Substitutions in a minibinder against gamma-DL-glutamyl hydrolase

The target was gamma-DL-glutamyl hydrolase from Bacteroidota, possibly a single domain of it.

Target sequence: MKTTLYSSLLLVFIITACSFKKKEIAKSSVAFENIESLSKRDSIINYAKNYLNAPYLYAGNSPKTGFDCSGFVSFVFNHFEVNLPRSSSGYKNLGKPLNEKDFKVGDVLVFYGYQDRNIVGHLGIICKADGMQSEFIHASSGKAQSVTISSLGSDHYTKRFYKCIDVLEL

Starting binder sequence: MTDEEILEVLEYLDDLGDFVIVFAKKFNPNFDPSNYTPSNIDDELYELMKKFFEEYPEYKHYFENVERVRKK

Predicted starting complex, target first:
Amino acid sequence: MKTTLYSSLLLVFIITACSFKKKEIAKSSVAFENIESLSKRDSIINYAKNYLNAPYLYAGNSPKTGFDCSGFVSFVFNHFEVNLPRSSSGYKNLGKPLNEKDFKVGDVLVFYGYQDRNIVGHLGIICKADGMQSEFIHASSGKAQSVTISSLGSDHYTKRFYKCIDVLEL
Amino acid sequence: MTDEEILEVLEYLDDLGDFVIVFAKKFNPNFDPSNYTPSNIDDELYELMKKFFEEYPEYKHYFENVERVRKK
Repeated sequence: MKTTLYSSLLLVFIITACSFKKKEIAKSSVAFENIESLSKRDSIINYAKNYLNAPYLYAGNSPKTGFDCSGFVSFVFNHFEVNLPRSSSGYKNLGKPLNEKDFKVGDVLVFYGYQDRNIVGHLGIICKADGMQSEFIHASSGKAQSVTISSLGSDHYTKRFYKCIDVLEL
Repeated sequence: MTDEEILEVLEYLDDLGDFVIVFAKKFNPNFDPSNYTPSNIDDELYELMKKFFEEYPEYKHYFENVERVRKK
């Protein structure tokens, strides 16, 4: 009786899960395209967040040894088969600048060099989209000495902001 | 920049290139950054930076990034 009840519960759980799956599939069929689109951008950021606190390393592009800003961005997006420039300078003319209302999770923020608006000095990946108040994940030699999350809305990052680009739709 | 001004900015220098240039300009106001990279810090600049962080040991972890580049 216990084995039969356990097998019946498992089978009912599978059939109920299959019925929920059919109902969830019908509901999910309507939202499935939306969920897949959000899931890719969310998946990129969930992957990037696995490397929070990875050490900063100039010219680094490996979680084992550390990252610089462009090495981290390249590493994250290479996992999703998106090939981006290895150096921050490659971002100067890359992509179409987005209006702040169009910023999305997974977009790349591009910053000027410290007190040098002739160069690209830093990069980050938006992990929480909120226009010029967005949060981004990046490899920083600053306060954190590591992969960390910062706010675009802080005076430092707002002042250095150059552009935001959708690297999934170059 | 004064020592105090440099210490206040360290947390915002997200790129090692910017970090080295700030110190290079502190020690030589006419420093030309055009061909300078963190991987080619000369011995004089390295020793001046080292002495700076010996005076400010609570900030020495910023200098460790430079030490790692010089090792490799």

Every structure and binding outcome described here was computed rather than measured.

Round 1 made Y12E+L13A+D18E, which was predicted to bind better than the starting design. On the binder's second helix, Asp18 had formed a salt bridge with target Arg160. The longer Glu18 gave that up, kept its hydrogen bond to the target's Tyr114 backbone and also reached the Gln115 backbone. Glu12, in the first helix, packed against target Tyr114, replacing the packing Tyr12 had made on His156. In the following loop, Ala13 traded backbone bonds to target Ser141 and Gly142 for one to Arg160. No substitution could be credited alone, and all three entered the running best.

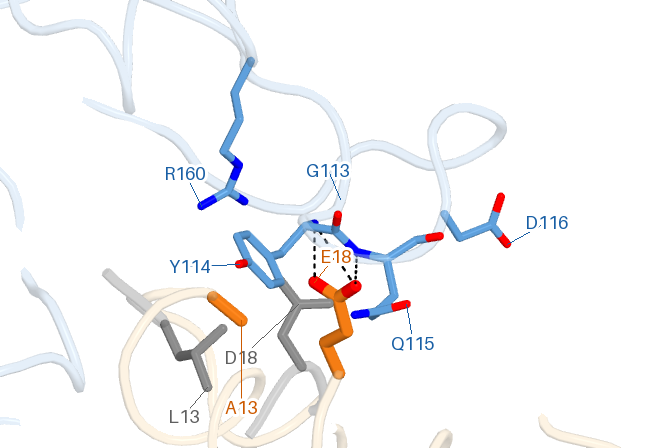
D18E and L13A near target Gly113, Tyr114, Gln115 and Arg160, with old side chains gray, new ones orange and target residues blue. Each close-up shows one of several predicted models, with close polar atoms joined by dashes; the text goes by what most predictions agree on, which may be fewer bonds.

Round 2, M1N+H61N+Y62L, came out about level in the prediction, so the running best stayed. In the binder's fourth helix, Leu62 packed on target Tyr56 and Ser141, where Tyr62 had made only glancing contacts. Asn61 merely grazed target Gln145, as His61 had, and Asn1 lost the N-terminal contact with Gln115. Gains and losses may have cancelled.

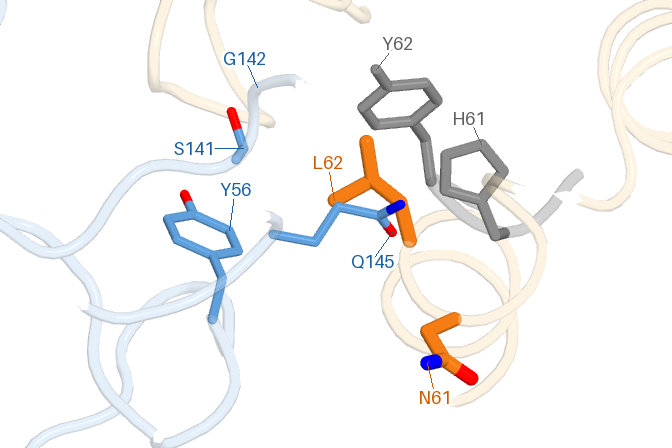
Y62L and H61N beside target Tyr56, Ser141, Gly142 and Gln145.

In round 3, M1R+L10F+E18N+R68H scored far below the running best and gave no reliable predicted complex. Binder Asn18 was shorter than glutamate and uncharged, so it plausibly served the target's Tyr114 and Gln115 backbone less well. However, the replaced Met1 and Arg68 had also packed on the target, at Gln115 and Leu57, leaving the cause open.

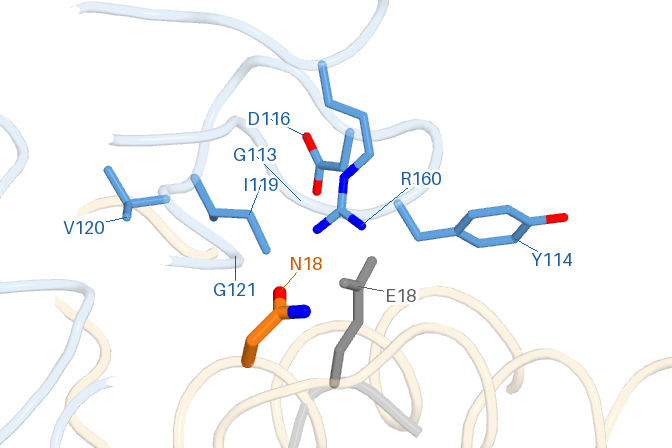
E18N with target Gly113, Tyr114, Asp116 and Arg160.

V9K+F23L+A24G+Y36L, in round 4, was predicted to bind much worse, with no trustworthy placement on the target. Binder Val9 had packed against target Gln115, and Tyr36 had hydrogen bonded to target Tyr58. Phe23 and Ala24 had no lasting target contacts, but a smaller side chain and a flexible glycine there could have loosened the binder's second helix.

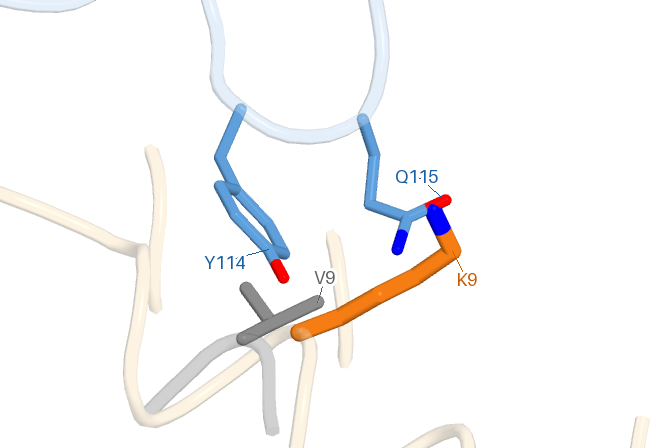
V9K near target Tyr114 and Gln115, with the variant overlaid on the earlier design's pose.

Round 5 tried L10Y+E12Q+L16A+Y36V, which was expected to reduce affinity sharply. No dependable pose emerged. Leu16, at the start of the binder's second helix, had lain against target Tyr56, Tyr58 and Ser141, and alanine would cover much less of that largely aromatic surface. That was a reasonable suspect, although the binder's Glu12 and Tyr36 had been contact residues too.

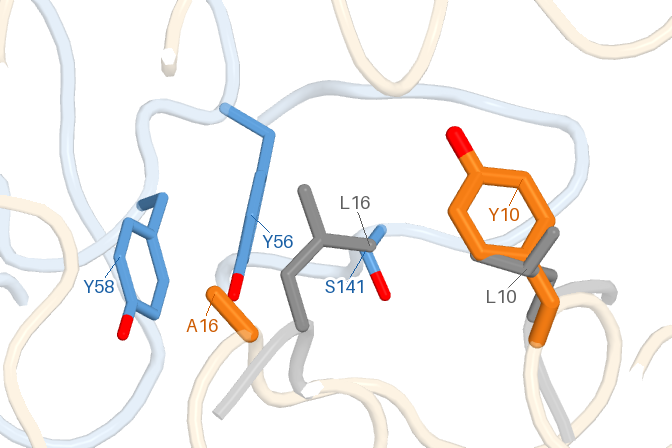
L16A and L10Y near target Tyr56, Tyr58 and Ser141, superimposed on the earlier design's pose.

Round 6, V9K+E12Y+N65Q, came out far behind in the prediction, its docking unresolved. Binder Asn65 had hydrogen bonded to the backbone of target Tyr56 and Tyr58, while Val9 and Glu12 had rested on the target's Gln115 and Tyr114. Tyrosine at 12 had been workable in the starting design. V9K had now appeared in both this setback and round 4, hinting that a long, charged side chain fitted poorly there.

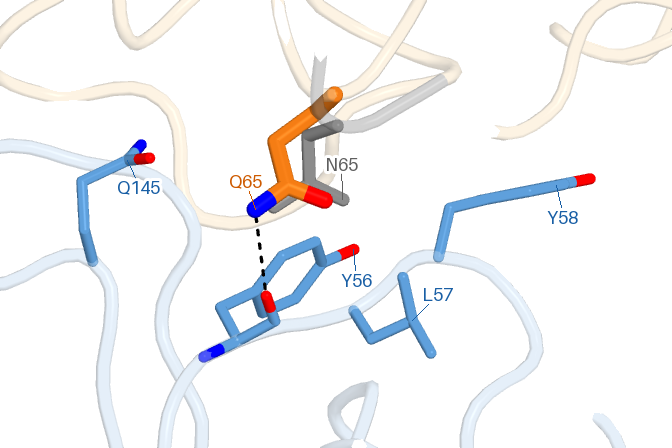
N65Q beside target Tyr56, Leu57, Tyr58 and Gln145.

D14N+I41V+V69Y, in round 7, was expected to hurt binding badly, and the model could not place it with confidence. Asp14, in the loop between the binder's first two helices, had packed on target His122, hydrogen bonded to Ser140 and Tyr157, and formed a salt bridge with Arg160. Asparagine kept the shape but removed the charge, a likely cost. Enlarging binder Val69 against target Leu57 and Tyr58 may also have caused crowding.

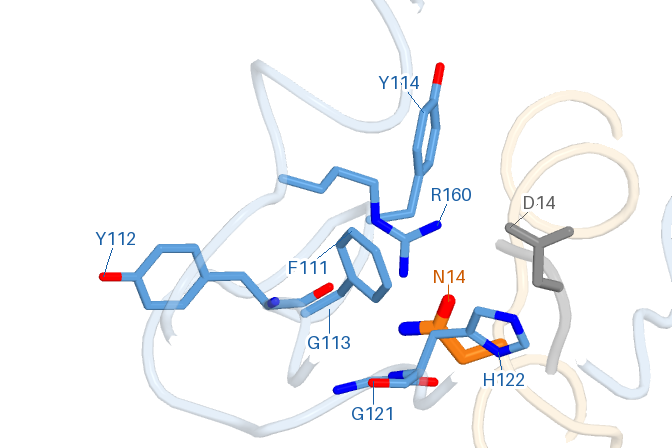
D14N near target Tyr114, Gly121, His122 and Arg160, with the variant set onto the earlier design's pose.

Round 8 made E8M+D14E and was predicted to bind worse. Binder Glu14 still hydrogen bonded to target Ser140 and Tyr157, but lost the Arg160 salt bridge and the backbone pairing with Ser141. Charge alone therefore seemed insufficient, with the extra methylene apparently misplacing the carboxylate. Met8, in the binder's first helix, also lost the hydrogen bond Glu8 had made to target Tyr114, so the penalty may have been shared.

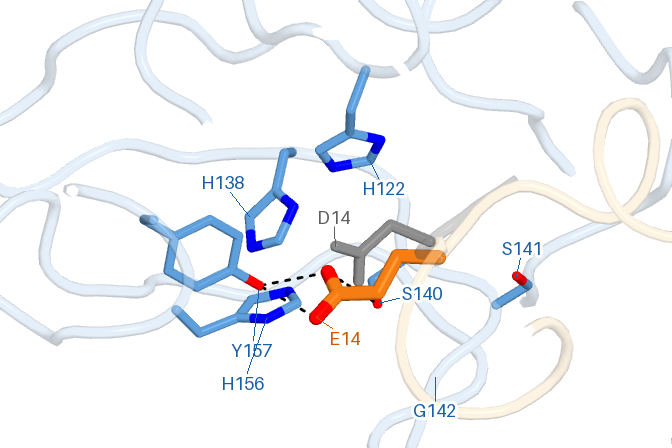
D14E among target His122, Ser140, Ser141, His156 and Tyr157.

For round 9, V9A+E12D+E18K scored far below the running best, without a credible predicted pose. All three binder positions had faced target Tyr114 or Gln115. The first two side chains became shorter, and the third reversed its charge. Lysine cannot accept hydrogen bonds from backbone amides as a carboxylate can, which may have mattered at position 18.

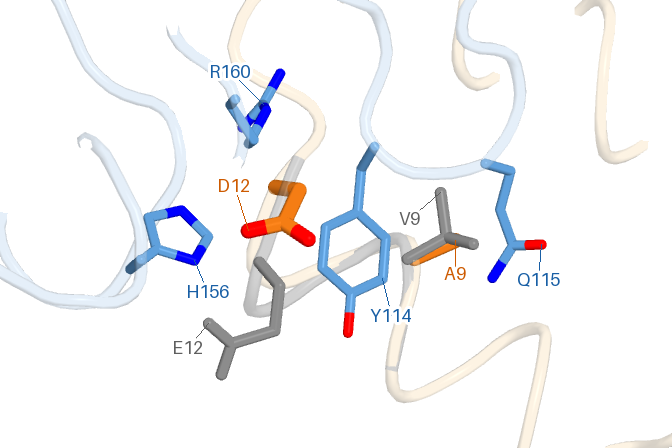
E12D and V9A near target Tyr114, Gln115, His156 and Arg160, overlaid on the earlier design's pose.

Round 10, E18D+Y36L+H61K, was predicted to bind far worse and yielded no convincing complex. Shortening binder Glu18 may have put the target's Gln115 backbone out of reach, while Leu36 lacked a hydroxyl to bond with target Tyr58. Binder His61 had only brushed Gln145. Since the starting design had docked with Asp18, any penalty for aspartate probably depended on its surroundings.

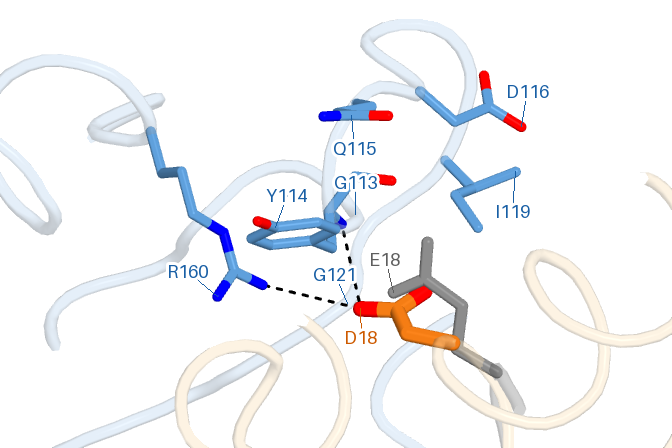
E18D with target Gly113, Tyr114, Gln115 and Arg160.

In round 11, L16E+E18D was expected to reduce affinity greatly, and its pose was also uncertain. The binder now offered a charged group where Leu16 had packed on target Tyr56 and Tyr58, and burying a carboxylate is generally costly. With E18D recurring as well, both ends of the 16 to 18 stretch were under suspicion.

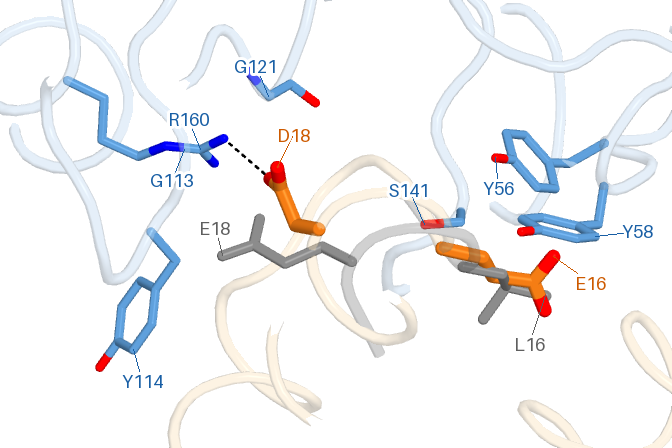
L16E and E18D near target Tyr56, Tyr58, Tyr114 and Ser141.

Round 12 introduced H61K+V66F, which came out ahead in the prediction. Both positions lay in the binder's fourth helix. Phe66 packed on target Tyr58 as Val66 had, perhaps with a broader aromatic surface, while Lys61 still only skimmed Gln145. Binder Asp14 added a backbone hydrogen bond to target His122. These modest differences did not clearly explain the gain, but both substitutions joined the running best.

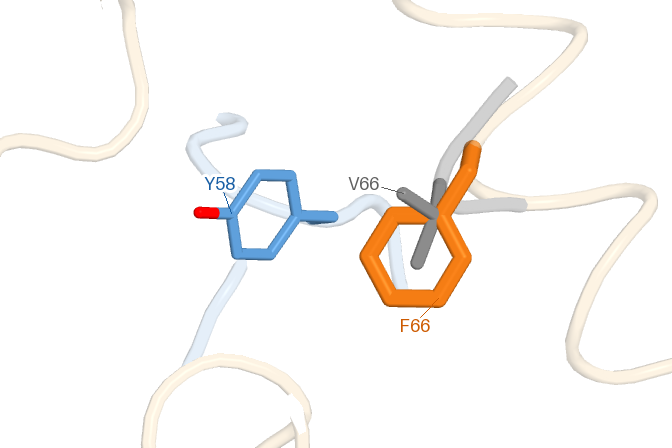
V66F beside target Tyr58.

D15S+P33R+Y36L, in round 13, was expected to hurt binding severely. Binder Ser15, in the loop after the first helix, kept the backbone bond to target Ser141 but lost the hydrogen bond Asp15 had made to Tyr56. Leu36 lost the bond to target Tyr58, and the binder's Glu8 and Val9 came away from target Tyr114 and Gln115. A new salt bridge from binder Arg33 to target Asp116 evidently did not compensate.

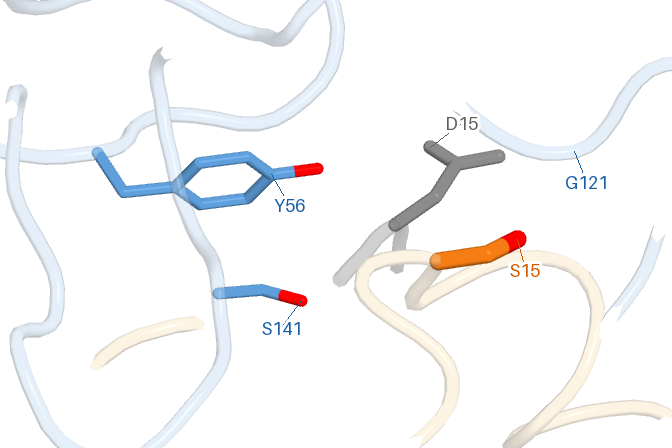
D15S with target Tyr56, Gly121 and Ser141.

Round 14, D14T+V20I+P38L+I41A, fell far behind in the prediction, with no reliable binding geometry. Short, neutral threonine could not reproduce the salt bridge from binder Asp14 to target Arg160. The other three substitutions all altered binder residues that had packed on target Tyr58, so either site could have been responsible.

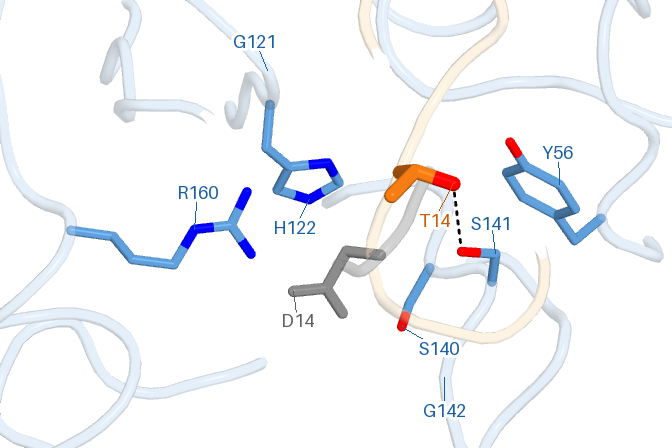
D14T near target His122, Ser140, Ser141 and Arg160.

Round 15 combined F19I+P33R+Y36L+N65Q and was expected to enhance affinity. Binder Gln65 left the target's Tyr56 to Tyr58 stretch, where Asn65 had bonded, to hydrogen bond with the Ser141 backbone and pack on Gln145. Ile19 lightly touched target Ser141, and binder Glu11 regained a backbone pairing with target Lys143 that the starting design had made. Binder Arg33 and Leu36 made no stable target contacts.

All four were carried into the running best, though none was tested alone. P33R, Y36L and N65Q had each appeared in much poorer variants, so those results could not be pinned on them regardless of context. The bond from binder Tyr36 to target Tyr58 was evidently dispensable here.

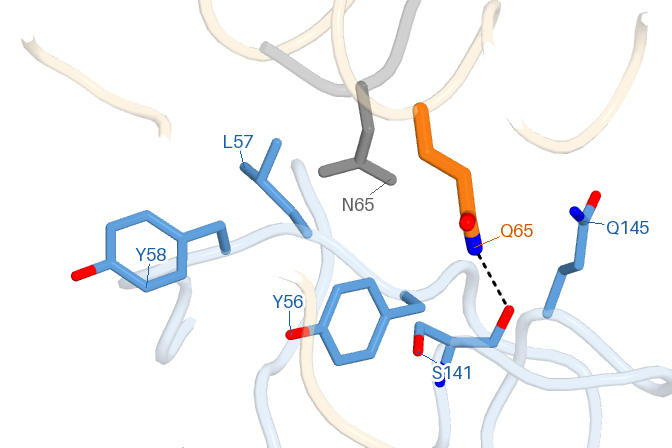
N65Q with target Tyr56, Tyr58, Ser141 and Gln145.

Round 16, G17E+V22I, was predicted to bind worse. In the binder's second helix, Glu17 gained a hydrogen bond to target Ser88, but Ile22 lost the packing Val22 had made on Gln115. The pose shifted, and binder Glu11 separated from target Lys143. Adding a side chain where glycine had sat close to target Tyr58 may have displaced the binder.

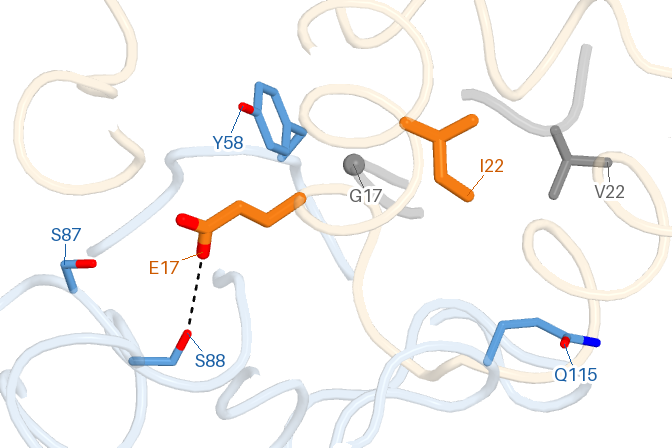
G17E and V22I near target Tyr58, Ser88 and Gln115.

In round 17, D15S+I21L scored below the running best in the prediction. Binder position 21 had no persistent target contact with either residue. Ser15 again lost the hydrogen bond to target Tyr56, and the backbone pairings of binder Glu11 and Ala13 with target Lys143 and Gly142 disappeared. Together with round 13, this suggested that Asp15 helped hold the loop in place.

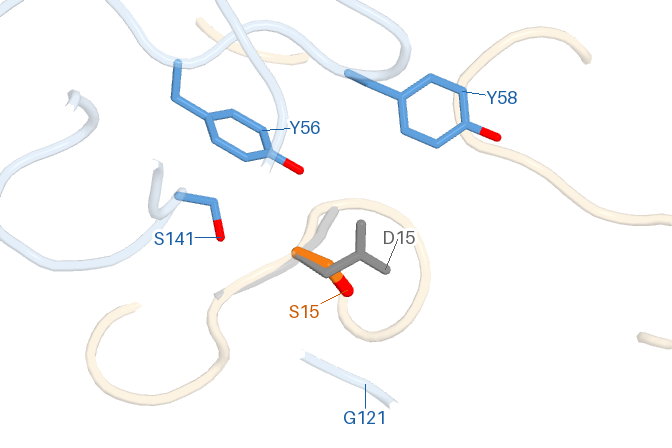
D15S beside target Tyr56, Tyr58 and Ser141.

V22I+T37D, in round 18, was expected to reduce affinity substantially. Binder Ile22 kept the contact with target Gln115 this time, but Asp37, in a binder loop, scarcely reached the Tyr58 that Thr37 had packed against. Backbone bonds from binder Glu11 and Ala13 to target Lys143 and Ser141 were also lost. A charge beside the aromatic ring may have been unwelcome, though V22I had now featured in both this decline and round 16.

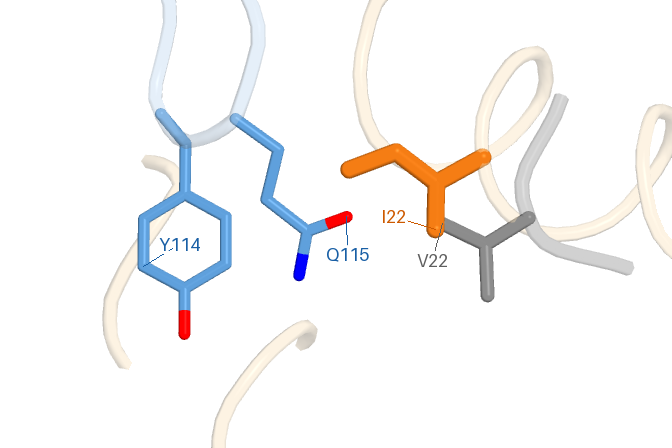
V22I next to target Tyr114 and Gln115.

The best design overall came from round 15 and carried Y12E+L13A+D18E+F19I+P33R+Y36L+H61K+N65Q+V66F. It was predicted to bind far better than the start, with a confidently modelled interface.

Final binder sequence: MTDEEILEVLEEADDLGEIVIVFAKKFNPNFDRSNLTPSNIDDELYELMKKFFEEYPEYKKYFEQFERVRKK

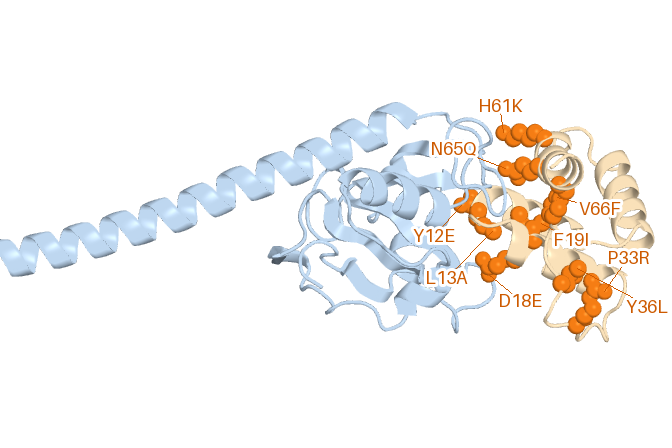
The whole final complex, with the target pale blue, the binder pale orange and side chains that differ from the start as orange spheres.

The predictions favored a binder centered on Asp14, whose short acidic side chain met target Ser140, Tyr157 and Arg160, with the neighboring binder backbone paired along target Ser141 to Lys143. Around it they favored Asp15 bonding to target Tyr56, hydrophobic Leu16 against Tyr56 and Tyr58, and the longer acid Glu18 reaching the Tyr114 to Asp116 backbone. Compact nonpolar residues at binder positions 9, 13 and 22 covered target Tyr114 and Gln115, while uncharged Thr37 and Pro38 lay on Tyr58. From the fourth helix, the long polar side chains of Lys61, Gln65 and Arg68 bonded to the target backbone, and Tyr62 packed on Gly142 and Gln145.

The predictions disfavored variants that changed the length or charge of binder Asp14 or Glu18, put serine at 15, shrank Leu16, or placed acids near target Tyr58 at binder positions 16, 17 or 37. Lysine at 9 and isoleucine at 22 also appeared only in poorer designs. Because substitutions always came in groups, these preferences remained inferences, best supported where different variants pointed the same way.